# Reshaping a minibinder for a Pseudomonas OmpR/PhoB-type domain

The starting binder covers a largely helical surface of an OmpR/PhoB-type domain-containing protein from Pseudomonas. A strip of leucines and phenylalanines runs across it, bordered by charged side chains and loops.

Target sequence: MVKPFQFEELEARLNALLRRSSGFIQSTITAGPLLLDLNRKHAALGEQPLALTAYEYRILEYLMLHHQQVVPKERLMEQLYPDDDERDPNVIEVLVGRLRRKLDSSVAFKPIETVRGMGYLFNERCT

Starting binder, 91 residues in three helices: SSLPDRLREKLREIRRVIREGFPSNAELIREFKELRDAFRQYYEQKKREMERYGHSPEGRRYYREVLRLIKRIIVALDRLIDQMEFAYANQ

Co-folded model of the target and the binder:
Amino acid sequence: MVKPFQFEELEARLNALLRRSSGFIQSTITAGPLLLDLNRKHAALGEQPLALTAYEYRILEYLMLHHQQVVPKERLMEQLYPDDDERDPNVIEVLVGRLRRKLDSSVAFKPIETVRGMGYLFNERCT
Amino acid sequence: SSLPDRLREKLREIRRVIREGFPSNAELIREFKELRDAFRQYYEQKKREMERYGHSPEGRRYYREVLRLIKRIIVALDRLIDQMEFAYANQ
Repeated sequence: MVKPFQFEELEARLNALLRRSSGFIQSTITAGPLLLDLNRKHAALGEQPLALTAYEYRILEYLMLHHQQVVPKERLMEQLYPDDDERDPNVIEVLVGRLRRKLDSSVAFKPIETVRGMGYLFNERCT
Repeated sequence: SSLPDRLREKLREIRRVIREGFPSNAELIREFKELRDAFRQYYEQKKREMERYGHSPEGRRYYREVLRLIKRIIVALDRLIDQMEFAYANQ
């Protein structure tokens, strides 16, 4: 397949630019007991690593980067399934449910709210 | 000139800005947003081309693959921009 302008080369150049600006970008995000490692794409609650799938991690990361803002389900669809115009958006509800179950285990820490008719809210301050 | 050449020129400009020292973090964010916007324009251009010229199964497959790749780049840029904006707000 002929690619229009060498997407692999462009991706490599973008990644190199990202690494050069890494002193500007944080490596972790924290919200109470929750720690997100942006480089390893890993999450932990207290000292306990969370076993997140790639899609669950992407939802958590996106919501934390947009903490205290309501994120429409459609926005999450665009981030997770950018090349799939026909996928049922209900997949987001399933993934958020699984993510909540992993976050809400043994602590009264329930950072993800559903705002009926609008979307999802990470209702904890992230730093 | 073609859109890929314009995109290459934009990447060269971003690299120059980074090499010569950041004028500001806000300016770097702006440059990356402009690059994302250029890819969004390219996406819409290819989508219109597919609607006009992509009638064969081979043509539609070609355009769908191009659109998929452009969309992946846009999402990658969104993620980078989100991280930069998050870090900037926390300074």

Every structure and outcome here is a computer prediction of the interface, not a laboratory measurement. Each mutant carries replacements in the binder and is compared with the template, the best design so far.

## F22M, L69D, R72E and F86L

What happens when the third helix takes on acids and two phenylalanines are replaced?

Result: The mutant ranks far worse, and no reliable complex is predicted. In the template, Leu69 rests against target Phe7, while Phe86 nestles among target Gln26, Ile29, Leu65 and Cys126. A charge beside Phe7 or an underfilled pocket could be responsible.

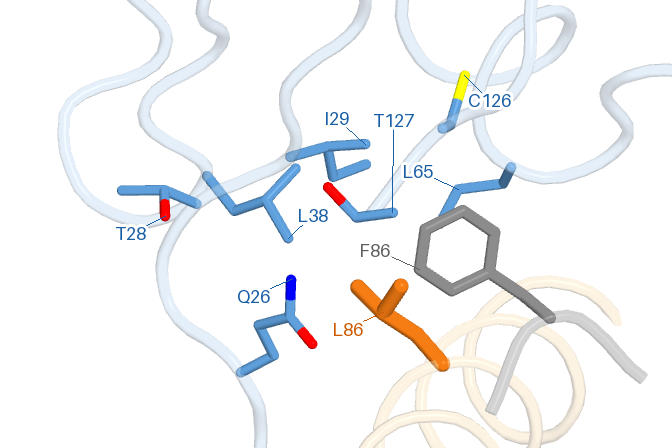
F86L near target Ile29, Leu65 and Cys126, with the old side chain gray, the new one orange and target residues blue. In every panel, a dashed line is a polar contact in that particular model; the discussion ignores those that don't recur across predictions.

## F32M and F39Y

Do the second helix's phenylalanines tolerate substitutes?

Result: The ranking is essentially unchanged. Met32 preserves the contact with target Leu17, and Tyr39 keeps target Leu10 but loses Phe5 as the binder repositions. Both remain large and mostly nonpolar, which may suffice.

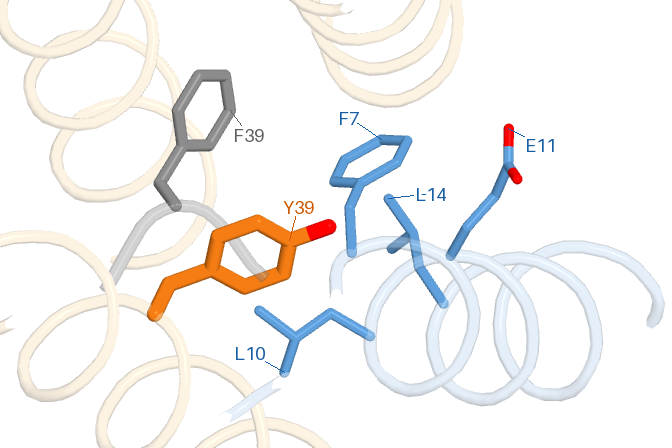
F39Y near target Phe7, Leu10 and Leu14, with the old binder overlaid on the new pose.

## D82P and A87R

How do proline and arginine fare late in the third helix?

Result: This mutant is far inferior by the score. Binder Asp82 hydrogen-bonds to target His66 and touches Leu65; proline retains only a nonbonded contact with His66, and tends to distort helices. Arg87 reaches target Phe24, but the binder moves and loses contacts elsewhere.

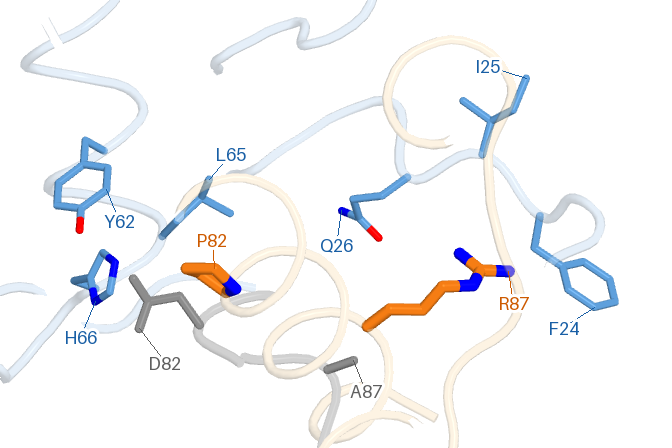
D82P and A87R near target Phe24, Leu65 and His66.

## L11Q and A87Q

What do glutamines do in place of two nonpolar residues?

Result: The mutant ranks worse. Gln11 gives up leucine's contact with target Leu10, and Gln87, like alanine, only grazes the target. The binder also shifts, losing contacts with target Leu17, Phe24 and Leu65.

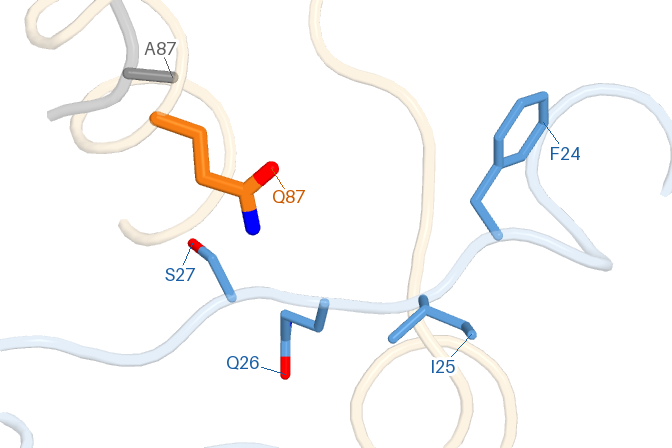
A87Q near target Phe24, Ile25 and Gln26.

## E65R and A87R

Does a pair of arginines change the standing?

Result: It stays about level. Arg65 loses glutamate's contact with target Met1, while Arg87 hydrogen-bonds to the backbone of target Gly23 and Ile25. Since Arg87 is tolerated here, proline is the likelier cause of the earlier drop.

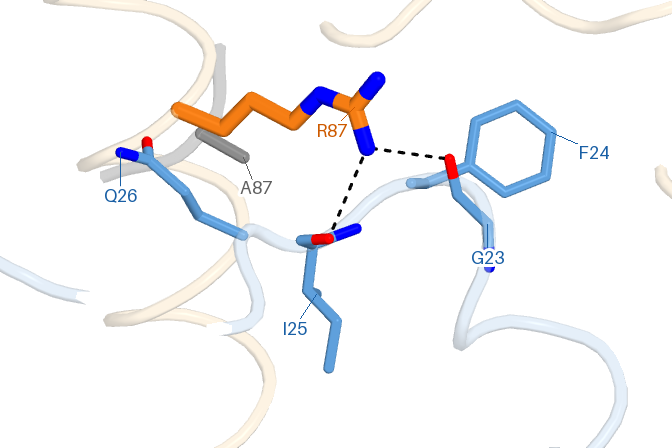
A87R near target Gly23, Phe24 and Ile25.

## L11W, R15L, L35V and L77V

What follows from resizing three leucines and removing a charge?

Result: Mutant and template rank alike. Leu15 removes a positive charge near target Arg13 and Arg20, and Val35 meets Arg13, Leu14 and Leu17 in a shifted complex. However, Trp11 and Val77 lose target Leu10 and Leu14, respectively, so gains and losses may cancel.

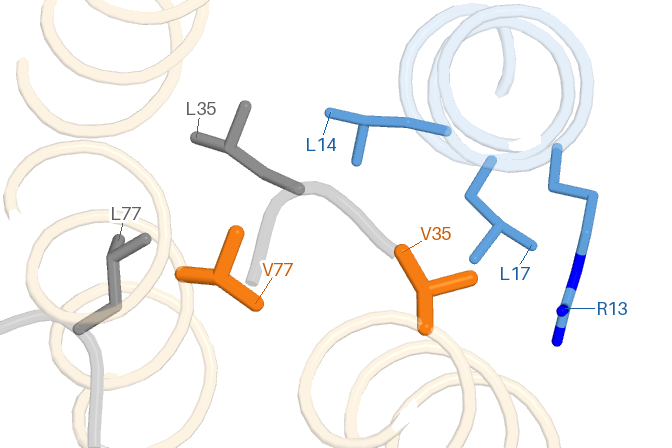
L35V and L77V near target Arg13, Leu14 and Leu17, with the old binder overlaid on the new pose.

## I18A and A87L

Does it matter if one side chain shrinks while another grows?

Result: The score hardly distinguishes them from the template's. Ala18 loses isoleucine's contacts with target Leu17 and Arg20, and Leu87 merely brushes Gln26. New contacts from binder Leu3 and Arg6 to target Phe7 may compensate as the binder resettles.

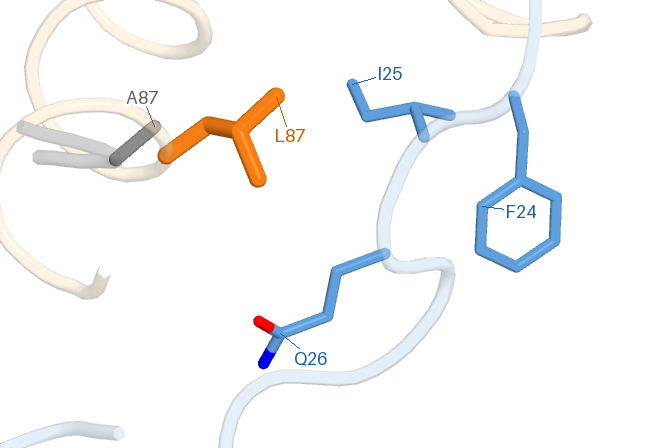
A87L near target Phe24, Ile25 and Gln26.

## D82K and N90D

Can the binder's tail end accept rearranged charges?

Result: The mutant ranks far worse, with no trustworthy placement on the target. Both replacements alter hydrogen-bonding residues: Asp82 pairs with target His66, and Asn90 with Gln26. This second large drop involving position 82 suggests that aspartate matters, though neither case isolates it.

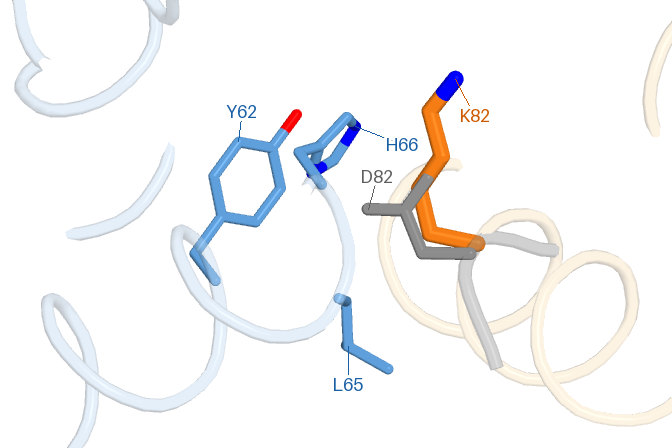
D82K near target Tyr62, Leu65 and His66.

## F32M and Y42D

What if two aromatics become methionine and aspartate?

Result: The ranking holds steady. Met32 again touches target Leu17. Position 42 trades target Phe5 for Leu10 as the binder moves, so its ring appears dispensable.

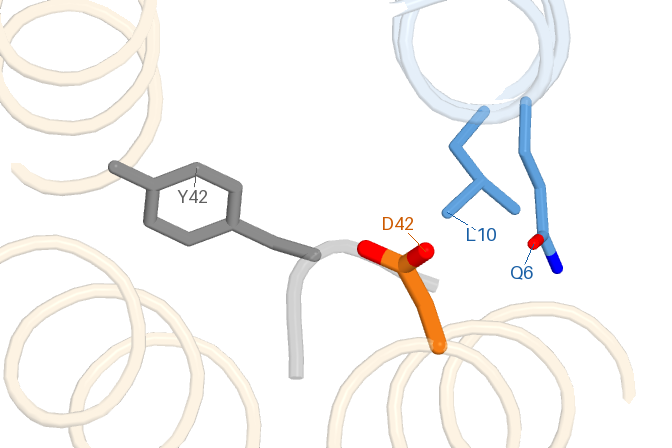
Y42D near target Gln6 and Leu10, with the old binder overlaid on the new pose.

## R68H and I70L

How do histidine and leucine perform midway along the third helix?

Result: They leave the design on a par with the template. His68 substitutes a hydrogen bond for arginine's salt bridge to target Asp83, apparently an adequate exchange. Position 70 goes from skimming target Phe7 to having no lasting contact.

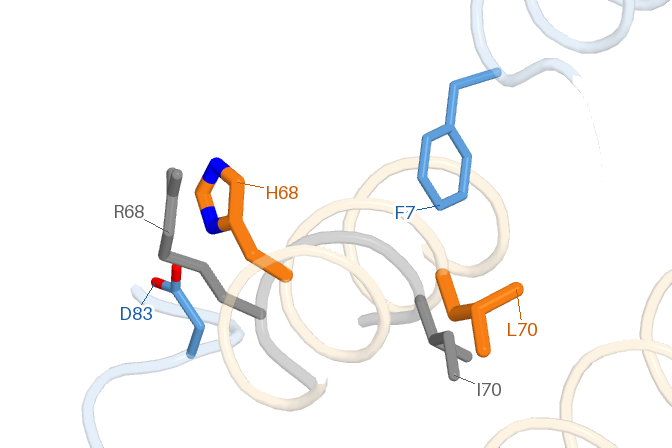
R68H and I70L near target Phe7 and Asp83.

## I29K and L35Y

What comes of lysine and tyrosine in the second helix?

Result: The mutant is inferior by the score. Tyr35 reaches further than leucine, touching target Arg13, Leu14 and Leu17 and hydrogen-bonding to the Leu10 backbone. Lys29, though, abandons target Phe24 and the binder shifts, which may outweigh those additions.

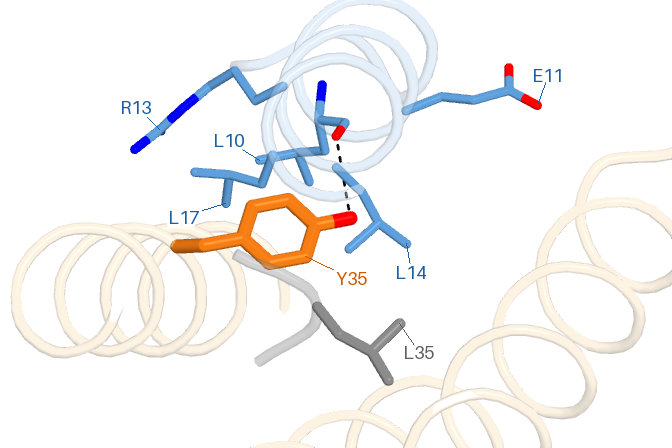
L35Y near target Leu10, Arg13, Leu14 and Leu17, with the old binder overlaid on the new pose.

## P4L, L7I, Y62R and M84E

How does the binder handle four scattered replacements, two of them charged?

Result: It ranks far worse. Binder positions 4, 7 and 62 make no lasting target contact before or after. Met84 lies against target Phe24 and Ile25, which Glu84 scarcely reaches. An acid probably suits this oily patch poorly, although the other replacements could affect the fold.

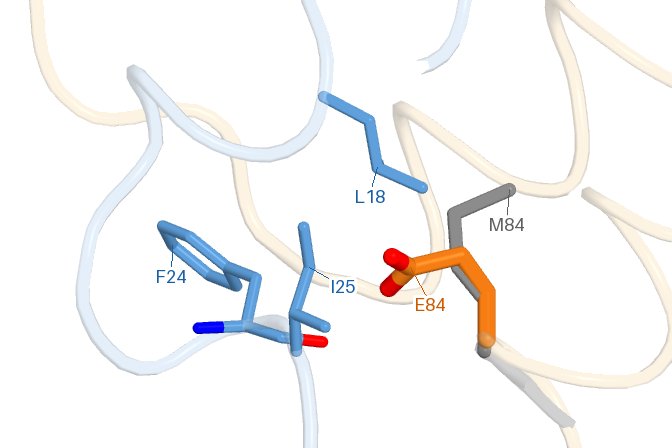
M84E near target Leu18, Phe24 and Ile25.

## I18F and M84L

What is the effect of exchanging two hydrophobic residues for others?

Result: This mutant ranks better and becomes the template. Binder Phe18 keeps isoleucine's contacts with target Leu17 and Arg20, extends to Ser21 and Phe24, and forms a backbone hydrogen bond with Arg20. Leu84 maintains methionine's contacts with target Phe24 and Ile25. Either replacement could be improving the fit.

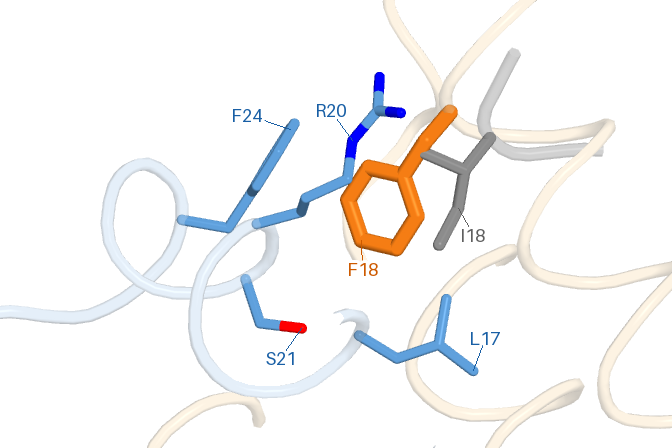
I18F near target Leu17, Arg20, Ser21 and Phe24.

## Q83R and L84M

What if position 83 becomes arginine and methionine returns beside it?

Result: The pair ranks worse. Arg83 retains glutamine's contacts with target Ile25, Leu38 and Leu65, adding hydrogen bonds to Asn39 and the Gln26 backbone. Met84 touches the same residues as leucine. Burying a charge may cost more than those bonds return, or leucine may fit position 84 better.

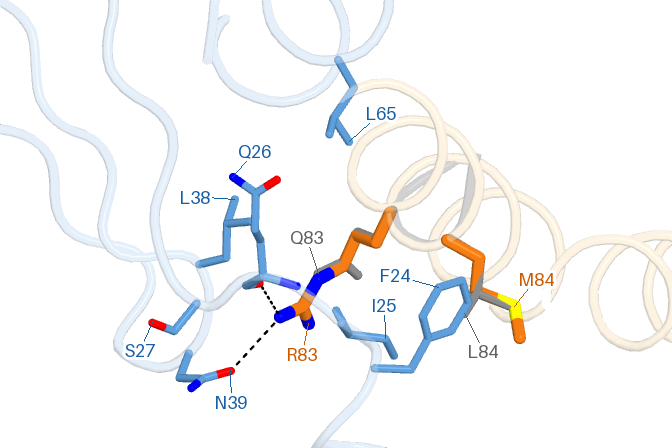
Q83R and L84M near target Phe24, Ile25, Leu38, Asn39 and Leu65.

## E9V and F18I

Does restoring isoleucine, alongside a new valine, move the ranking?

Result: Not appreciably. Binder position 9 stays off the interface, and Ile18 keeps only target Arg20. The ring's wider reach therefore seems inessential here, hinting that Leu84 contributed to the earlier gain.

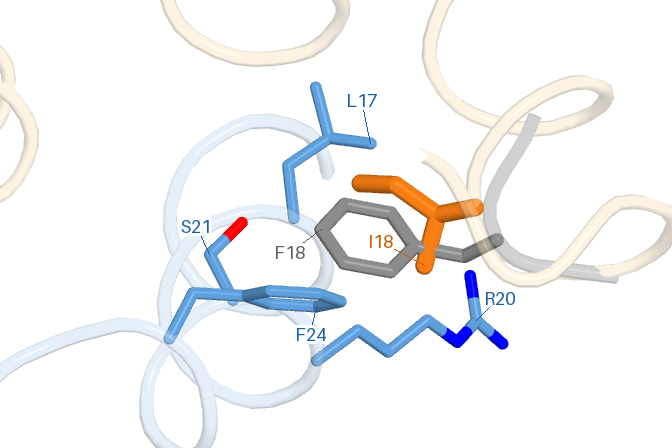
F18I near target Leu17, Arg20, Ser21 and Phe24.

## R15L and L80F

How does the design respond to extra hydrophobicity?

Result: It ranks much the same. Leu15 settles against target Leu17, which arginine only grazed. Phe80 adds target Ile25 to leucine's contacts with Leu18 and Ser21. Hydrogen bonds to target Phe24 and Gln79 disappear elsewhere, possibly offsetting this.

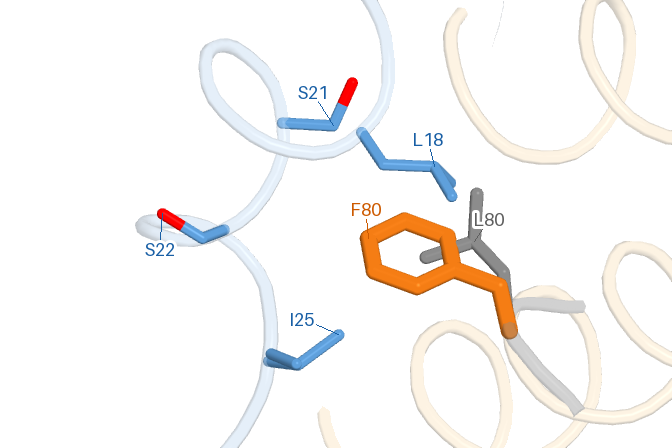
L80F near target Leu18, Ser21 and Ile25.

## N25L and L80N

What happens when an asparagine and a leucine trade places?

Result: The mutant is superior by the score and takes over as template. Leu25 exchanges a hydrogen bond to the target Phe24 backbone for nonpolar contact with that residue. Asn80 still touches target Leu18 and now hydrogen-bonds to Ser21. Each plausibly matches its neighbor's chemistry, but their contributions cannot be separated.

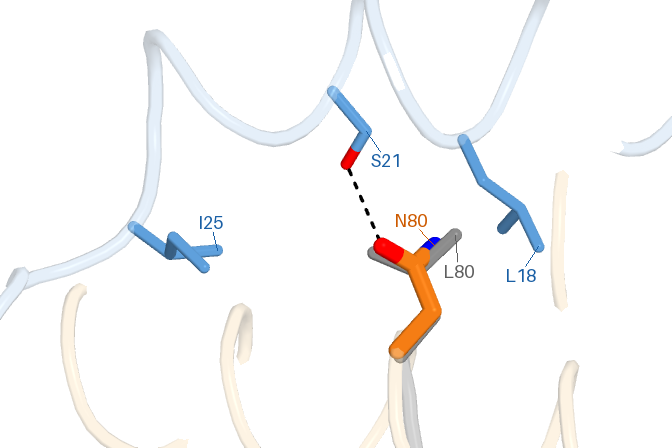
L80N near target Leu18, Ser21 and Ile25.

## R15E, F22P, P23K and Q83L

How do a charge reversal, a rewritten loop and a new leucine combine?

Result: Together they rank better, and all four enter the template. Glu15 forms a salt bridge with target Arg13. Pro22 takes over the contact with target Phe24 that position 23 loses on becoming lysine. Leu83 sits where glutamine did, among target Ile25, Leu38 and Leu65. Complementary charge and a better hydrophobic match are both plausible explanations.

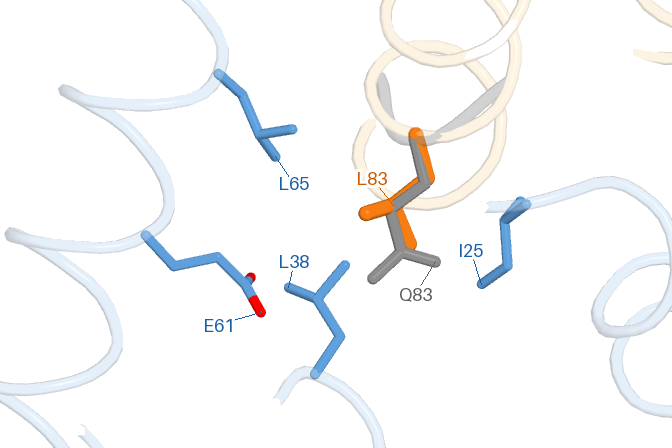
Q83L near target Ile25, Leu38, Glu61 and Leu65.

## F18I, P22F, F39Y and N80L

Where do three reversions and a tyrosine leave the design?

Result: It ranks worse, so the template stays. Binder Ile18 keeps only target Phe24, which Phe22 touches as proline did. Tyr39 draws back from target Leu10 and Leu14, and Leu80 cannot hydrogen-bond to Ser21. F18I and F39Y each appeared in level-ranking mutants, casting some suspicion on the other two, though the background has changed.

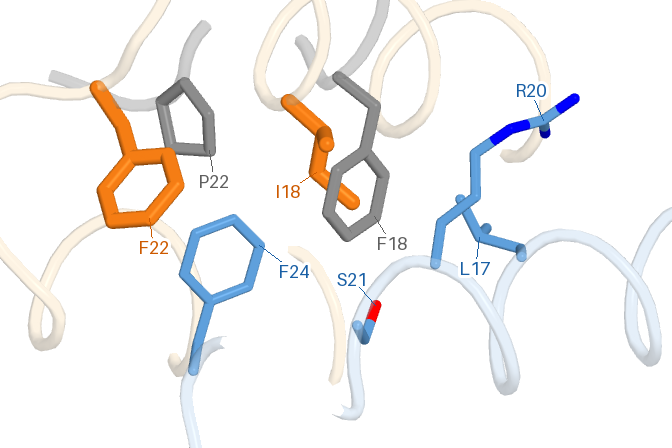
F18I and P22F near target Leu17, Arg20, Ser21 and Phe24.

## The final design

The best design carries R15E, I18F, F22P, P23K, N25L, L80N, Q83L and M84L. It ranks far better than the start, with a confidently predicted interface.

Final sequence: SSLPDRLREKLREIERVFREGPKSLAELIREFKELRDAFRQYYEQKKREMERYGHSPEGRRYYREVLRLIKRIIVALDRNIDLLEFAYANQ

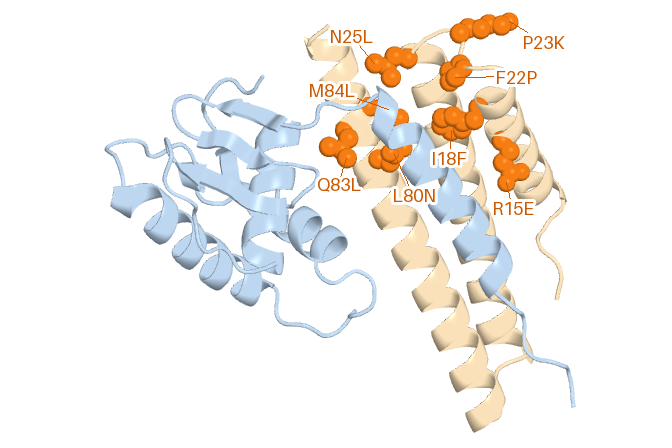
The final complex, with the target pale blue, the binder pale orange and side chains that differ from the start as orange spheres.

## What this target wants

The predictions favor nonpolar cover along the target's helical strip: binder Leu69 on target Phe7, Phe39 and Ile73 on Leu10 and Leu14, and Phe32 or methionine on Leu17. Target Phe24 and Ile25 are covered by a cluster including binder Phe18, Pro22 and Leu84. Nearby, binder Leu83 meets target Leu38 and Leu65, and Phe86 fills the pocket by Ile29 and Cys126.

Favored polar residues have specific partners: binder Asp82 with target His66, Asn80 with Ser21, Glu15 with Arg13, and Arg68 or histidine with Asp83.

The predictions caution against replacing binder Asp82 with proline or lysine, and against charges at binder positions 29, 69, 83 and 84, although each was tried only alongside other replacements. Extra contacts alone, as binder Tyr35 and Arg83 illustrate, do not guarantee a better ranking.